Fitting an antibody to a peptidyl-prolyl cis-trans isomerase

How does an antibody grip a surface that mixes charged, greasy and backbone groups? This site on a peptidyl-prolyl cis-trans isomerase pairs a helix bearing lysines with glycine-rich loops carrying aromatic and acidic residues. Every effect described here comes from comparing computed scores of predicted structures, and nothing is measured.

The target: MCCEILGYVRLNTTHGQINLELHCDITPKTCENFIILCKKGYYNGTQFHRSIRHFMIQGGDPTGKGTGGESAWTDAFEDEIRPNLHHEGRGVLSMANSGPATNKSQFFITYRSCKHLDGKHTIFGKNL

The starting antibody Fv: VH: QVQLQQSGADLVRPGASVKLSCTASGFTFTSHYMHWVKQRPEQGLEWIGRIYPGSGKTKYAPKFQDKATLTADTSSNTAYLQLSSLTSEDTAVYYCGRGNSRKSWGQGTTLTVSS VL: DIVMTQSQKLMSTSVGDRVSITCKASQIVDGIVAWYQQKPGQSPKPLIYLASRRFTGVPDRFTGSGSGTDFTLTINNVQSDDLADYFCLQALKDPETFGAGTKLELK

Co-folded model of the target and the binder:
Amino acid sequence: MCCEILGYVRLNTTHGQINLELHCDITPKTCENFIILCKKGYYNGTQFHRSIRHFMIQGGDPTGKGTGGESAWTDAFEDEIRPNLHHEGRGVLSMANSGPATNKSQFFITYRSCKHLDGKHTIFGKNL
Amino acid sequence: QVQLQQSGADLVRPGASVKLSCTASGFTFTSHYMHWVKQRPEQGLEWIGRIYPGSGKTKYAPKFQDKATLTADTSSNTAYLQLSSLTSEDTAVYYCGRGNSRKSWGQGTTLTVSS
Amino acid sequence: DIVMTQSQKLMSTSVGDRVSITCKASQIVDGIVAWYQQKPGQSPKPLIYLASRRFTGVPDRFTGSGSGTDFTLTINNVQSDDLADYFCLQALKDPETFGAGTKLELK
Repeated sequence: MCCEILGYVRLNTTHGQINLELHCDITPKTCENFIILCKKGYYNGTQFHRSIRHFMIQGGDPTGKGTGGESAWTDAFEDEIRPNLHHEGRGVLSMANSGPATNKSQFFITYRSCKHLDGKHTIFGKNL
Repeated sequence: QVQLQQSGADLVRPGASVKLSCTASGFTFTSHYMHWVKQRPEQGLEWIGRIYPGSGKTKYAPKFQDKATLTADTSSNTAYLQLSSLTSEDTAVYYCGRGNSRKSWGQGTTLTVSS
Repeated sequence: DIVMTQSQKLMSTSVGDRVSITCKASQIVDGIVAWYQQKPGQSPKPLIYLASRRFTGVPDRFTGSGSGTDFTLTINNVQSDDLADYFCLQALKDPETFGAGTKLELK
């Protein structure tokens, strides 16, 4: 994939464009991390390495194996959980993690409601 | 703690090849770019390129595209810089560096190319 | 290639002074700039990333600033331990490029 910053973020993928509105005022550290990684070309050539039909698509791992990624902050960073943001419906942009405060570069976009992820993953944007 | 241990100083003849190593510990080797940098007293620091160890994906500065080959061995957590067709211009200190911001650097390897 | 120009090759200062080391990019680099300190016989030591953020363990007297093409490393209350070479790096576009360095010495 390849990122462009246009007042929103456009992911140019082999399967088309994904346009993302970021919740910059609500989850500022997570959004800034994503924007910086896009600007650096960190996501260029990365895959959506995990796709679960009728659930979500996950990417942002330079290894392509689900084990990699760096944050813009040099270290894993804290969750930004907001009580008014839910994994409701298709097109929710959220951070993948391996437990509390393990955010780095990996993210997912929902295909359907995933409310079991509420309170566990930072929601930081939506597909337009 | 993060450590990058580089191979020892090397003296080689012009026209030969050399393979410099950088062994990583204290972090997940496959989750970070490994960068290589050349330093000469008069020329300063020059970025050679980077590798993603888990994928083997590389990027090279154009200046080094025909000189350097970056590889990684995930079983030994070791990144390698191979330099070919050595000349006196390749005499330098070579560093490896970890990550987007080079938070960690190896101690450097001095390469001397002399007849 | 983006050229990072450090116009001062050598700067003389005194302990306790405030020193500003500049770095100018030949094109916009969006604040993806780092600063490194290097002493003779040592590897570069990271000071600043993303133009203004200090790495862990870097004293507060080191501050980074700037945006677009113009970046500055400021050392407040210079100590004798701060005498070293200082390099900027842009990491926005490949090939990543370093400034030629600025040597800081005592008067």

Binder residues are marked HC (heavy chain) or LC (light chain), and unmarked residues belong to the target. Numbering is sequential along each chain. Each variant adds one mutation to the incumbent, the best design so far.

1. HC S101, in CDR-H3, only grazes T74, so what does HC S101→W do? Computed binding goes up, and the variant becomes the incumbent. The tryptophan hydrogen-bonds to the backbone of A72, while HC N100 gains a bond to the backbone of S71. The larger residue probably reaches a stretch of loop that serine leaves unused.

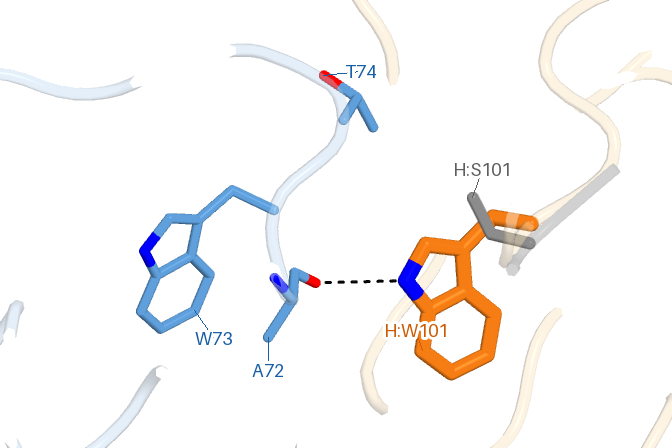
HC S101→W beside A72, W73 and T74, with the old side chain gray, the new one orange and target residues blue. Throughout, dashed lines are the polar contacts of just the one model drawn; a bond that most other predictions lack is treated as absent in the text.

2. Next door, HC N100 lies against K40 and E70 and hydrogen-bonds to E70 and S71. How does HC N100→Q fare? It ranks higher and is kept. Glutamine preserves both bonds and trades packing on E70 for packing on Y42. Its extra methylene may offer more nonpolar surface to that ring.

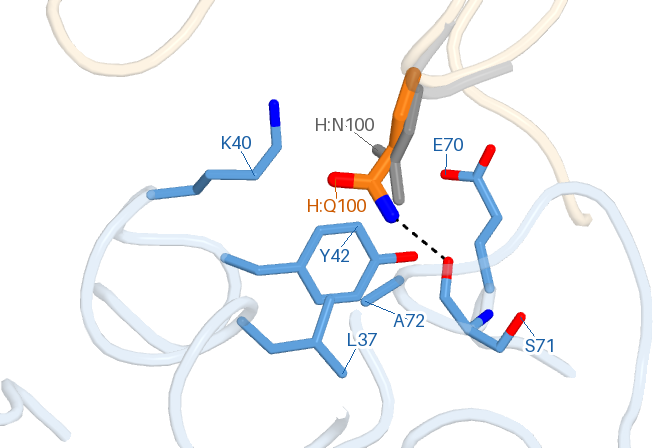
HC N100→Q with K40, Y42, E70 and S71.

3. LC I32, in CDR-L1, rests on K40 of the helix. Does rearranging its carbons with LC I32→L matter? The change is predicted to be tolerated, without gain, so isoleucine stays. Leucine makes the same contact, suggesting that either shape suits the lysine's hydrocarbon stem.

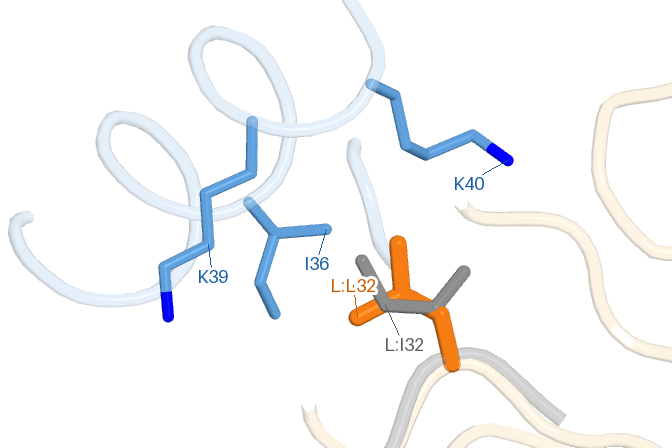
LC I32→L near I36, K39 and K40.

4. What if LC I32→W puts a large ring system at that same contact with K40? This variant is inferior by the score and is dropped. Tryptophan touches I36 as well as K40, but HC Q100 loses its hold on Y42 and S71. The bulk seems to shift the heavy chain's fit.

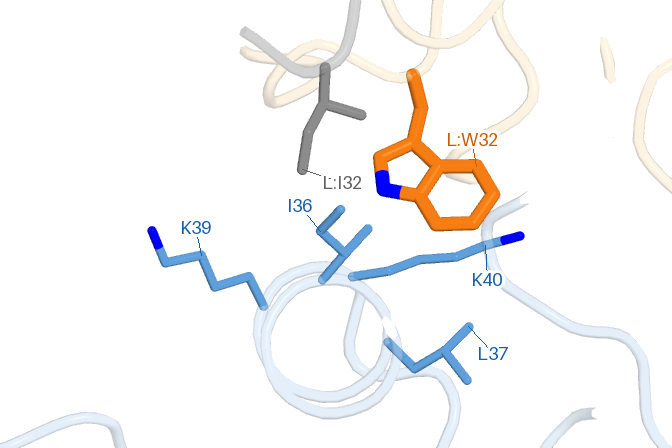
LC I32→W against I36, L37, K39 and K40.

5. LC L50, in CDR-L2, touches both I36 and W73. What follows from LC L50→F? Computed binding goes down, and leucine remains. Phenylalanine keeps only I36, and HC Q100 loses its hydrogen bonds to E70 and S71. A flat ring may fit between helix and loop less well than a branched chain.

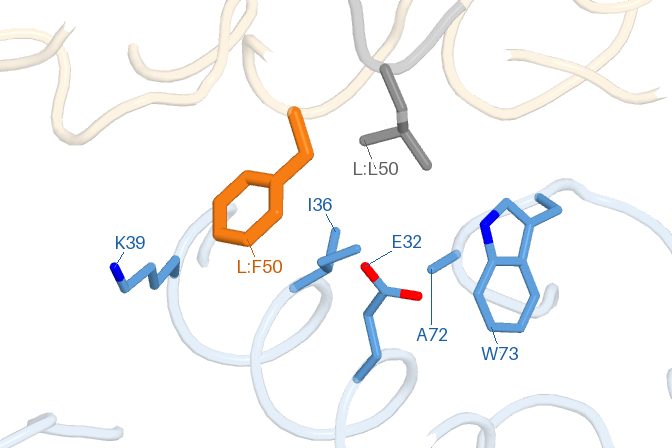
LC L50→F with I36, W73 and their neighbours.

6. The framework residue LC Y49 packs against W73 and T74. Where does LC Y49→L leave the design? It is predicted to bind worse, so the incumbent stands. Leucine hardly reaches W73, and LC F55 comes away from T74. Tyrosine's broad face probably supports this part of the loop.

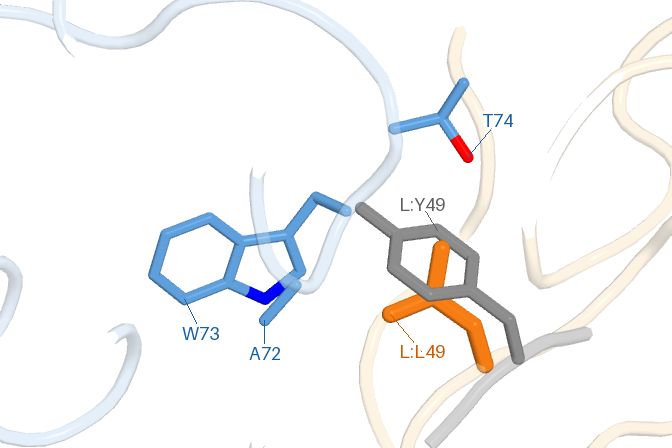
LC Y49→L beside A72, W73 and T74.

7. HC G54, in CDR-H2, makes only glancing contact with K65. What is the effect of HC G54→P? The variant ranks lower and is set aside. Proline gains packing on T63, so the contacts do not explain the loss. Perhaps the turn needs glycine's backbone freedom.

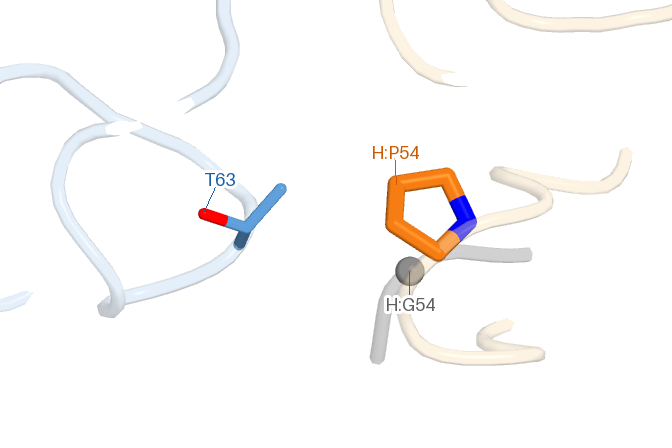
HC G54→P next to T63.

8. HC K103, in CDR-H3, touches T74 and forms a salt bridge with D75. What happens when HC K103→Q removes the charge? The mutation is predicted to be advantageous and is carried forward. Glutamine hydrogen-bonds to the backbone of T74, and HC Q100 picks up packing on E70. Salt bridges compete with water, and this one may be worth less than a well-placed neutral bond.

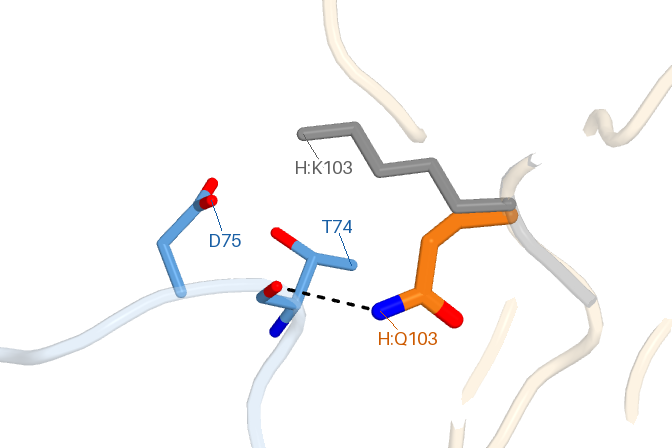
HC K103→Q with T74 and D75.

9. LC A91, in CDR-L3, hydrogen-bonds to K40 through its backbone. How does the interface respond to LC A91→R? Computed binding goes down sharply, and alanine is retained. The bond disappears, and arginine's positive charge sits close to that of K40. Repulsion, probably compounded by bulk, would account for the drop.

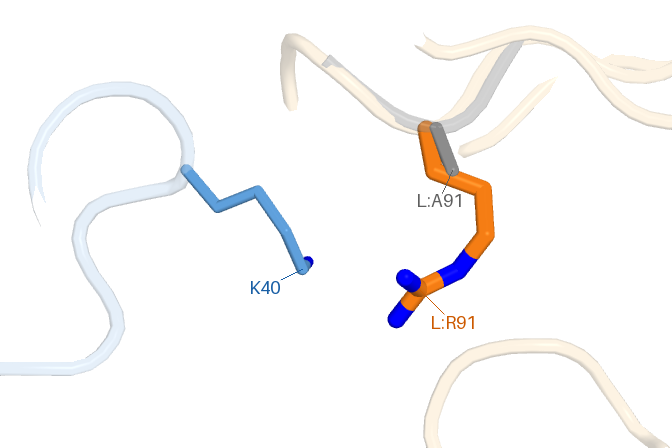
LC A91→R near K40.

10. Returning to the tyrosine on W73 and T74, what does LC Y49→A bring? It is predicted to be damaging and is not adopted. Alanine makes no lasting contact, and LC F55 again leaves T74. Both smaller replacements point to a need for the ring's surface.

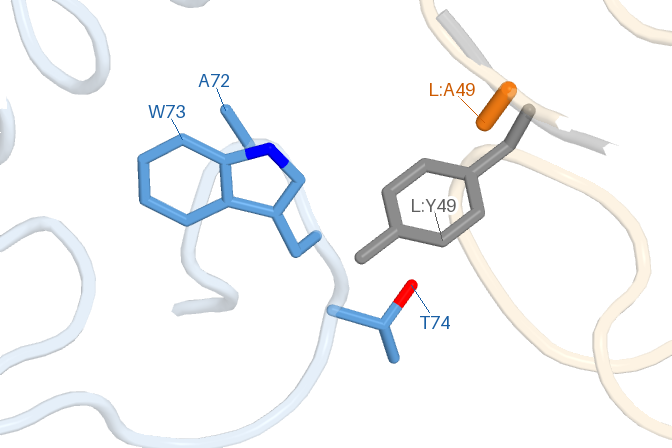
LC Y49→A alongside A72, W73 and T74.

11. HC Y52, in CDR-H2, covers P62 and T63 and hydrogen-bonds to the backbone of G69. What comes of HC Y52→L? The variant is superior by the score and takes over as incumbent. Leucine keeps the packing without the bond. HC Y33 now reaches P62, and HC K57 moves its hydrogen bond from the backbone of N44 to that of P62. A smaller side chain apparently lets its neighbours close in.

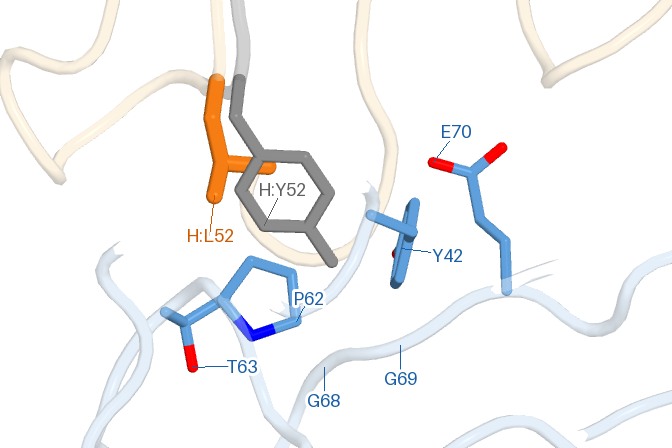
HC Y52→L among P62, T63, G68 and G69.

12. With HC G54 still just brushing K65, how does HC G54→R compare? It is inferior by the score, so glycine stays. Arginine lies against T63 and K65, while HC K57 switches back from P62 to N44. Like charges may contribute, but since neutral proline also ranks lower, losing glycine could be the shared cause.

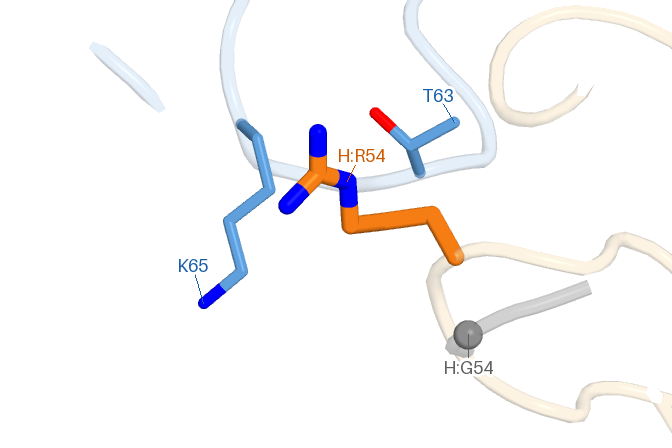
HC G54→R beside T63 and K65.

13. HC L52 now sits on P62 and T63. What does a ring without tyrosine's hydroxyl do there, in HC L52→F? The design is predicted to bind worse, and leucine holds its place. Phenylalanine touches the same residues, but HC Y33 and HC K57 both lose P62. Both aromatics trail leucine, which implicates the ring more than the hydroxyl.

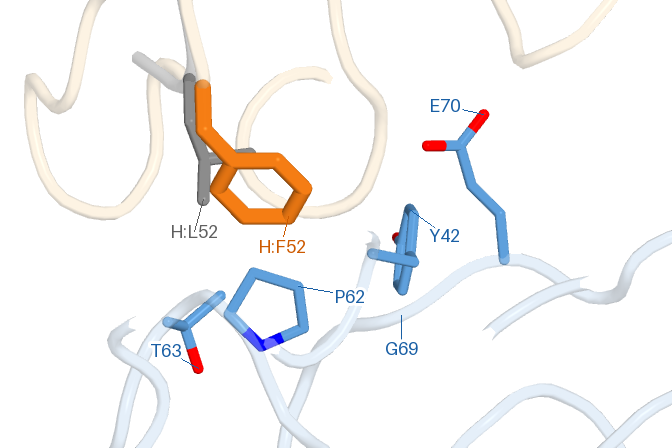
HC L52→F with Y42, P62, T63 and G69.

14. HC Q100 packs on Y42 and E70 and hydrogen-bonds to E70 and S71. Does HC Q100→L change the picture? It ranks about level, leaving glutamine in the incumbent. Leucine gives up the S71 bond, adds packing on K40 and keeps its own backbone bonded to E70. Nonpolar contact seems able to stand in for the amide.

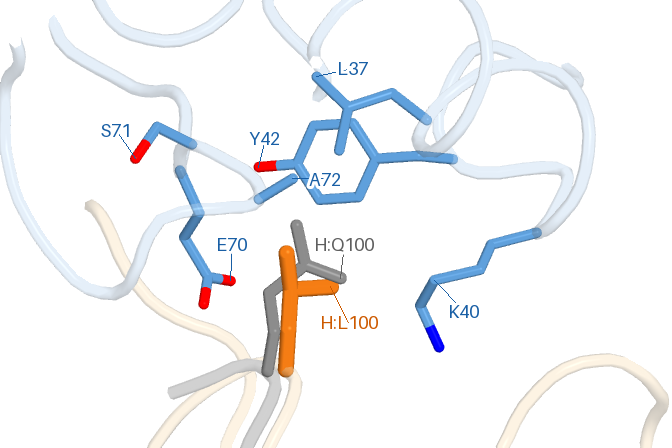
HC Q100→L amid K40, Y42, E70 and S71.

15. At LC A91, whose backbone bonds to K40, what does the uncharged LC A91→Y do? It ranks lower and is discarded. Tyrosine keeps the bond and packs on K40, but HC Q100 loses its hydrogen bond to E70, and HC W101 its bond to A72. Size alone appears costly here, although less so than size with positive charge.

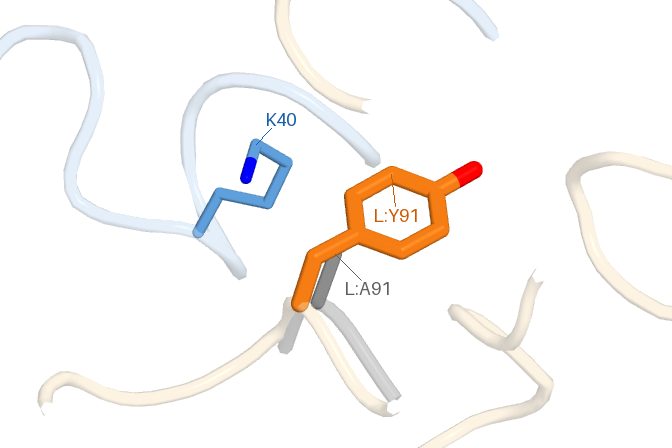
HC A91→Y is a light-chain change, written LC A91→Y, shown with K40.

16. HC G99, in CDR-H3, scarcely meets E70. What difference does HC G99→S make? Computed binding holds steady, and the incumbent is unchanged. Serine is just as marginal to E70, suggesting room for a small side chain but little for it to do.

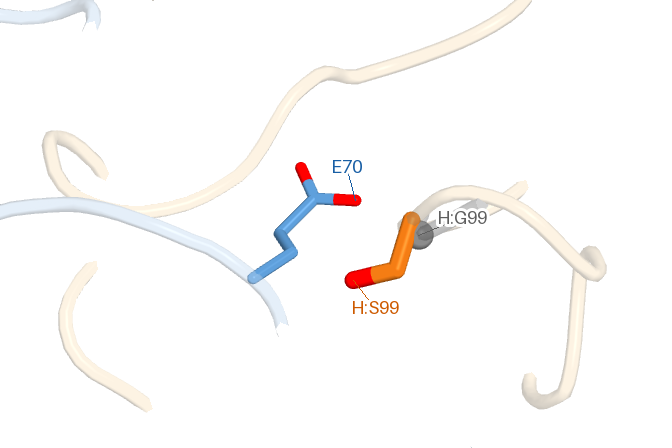
HC G99→S near E70.

17. LC L92, in CDR-L3, leans on K39. How does the shorter LC L92→V perform? It is predicted to be tolerated but no improvement, so leucine is kept. Valine only skims K39 and K40, while LC I32 takes up contact with K39, which may compensate.

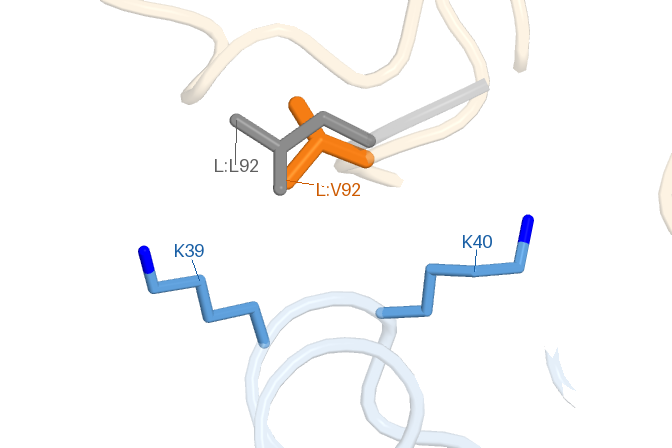
LC L92→V beside K39 and K40.

The best design overall carries HC Y52→L, HC N100→Q, HC S101→W and HC K103→Q, with the light chain unchanged. It ranks far higher than the start, and its interface is predicted with confidence.

Its sequence: VH: QVQLQQSGADLVRPGASVKLSCTASGFTFTSHYMHWVKQRPEQGLEWIGRILPGSGKTKYAPKFQDKATLTADTSSNTAYLQLSSLTSEDTAVYYCGRGQWRQSWGQGTTLTVSS VL: DIVMTQSQKLMSTSVGDRVSITCKASQIVDGIVAWYQQKPGQSPKPLIYLASRRFTGVPDRFTGSGSGTDFTLTINNVQSDDLADYFCLQALKDPETFGAGTKLELK

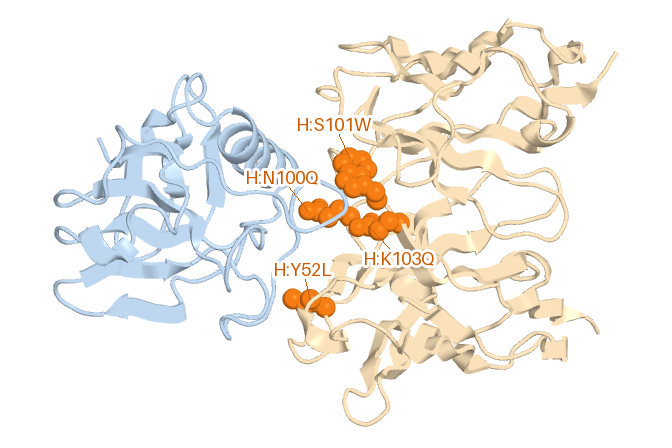
The final complex, with the target pale blue, the binder pale orange and side chains that differ from the start as orange spheres.

What, then, does this target want? Along the loop from E70 to T74, the predictions favor hydrogen bonds to the target's backbone, supplied by tryptophan at HC 101 and neutral glutamine at HC 103. HC 100 takes glutamine or leucine, packing on Y42 while its backbone holds E70. Around P62 they favor leucine at HC 52, with HC Y33 and HC K57 close by, and glycine at HC 54.

On the light chain, they favor tyrosine at LC 49 against W73 and T74, leucine at LC 50 between I36 and W73, and medium aliphatic residues at LC 32 and LC 92 along the lysines. LC R53 and LC D30 form modelled salt bridges with E32 and K39, though neither is tested by mutation. The predictions argue against rings at HC 52, LC 32 and LC 50, shrinking LC Y49, and enlarging LC A91, above all with a positive charge beside K40.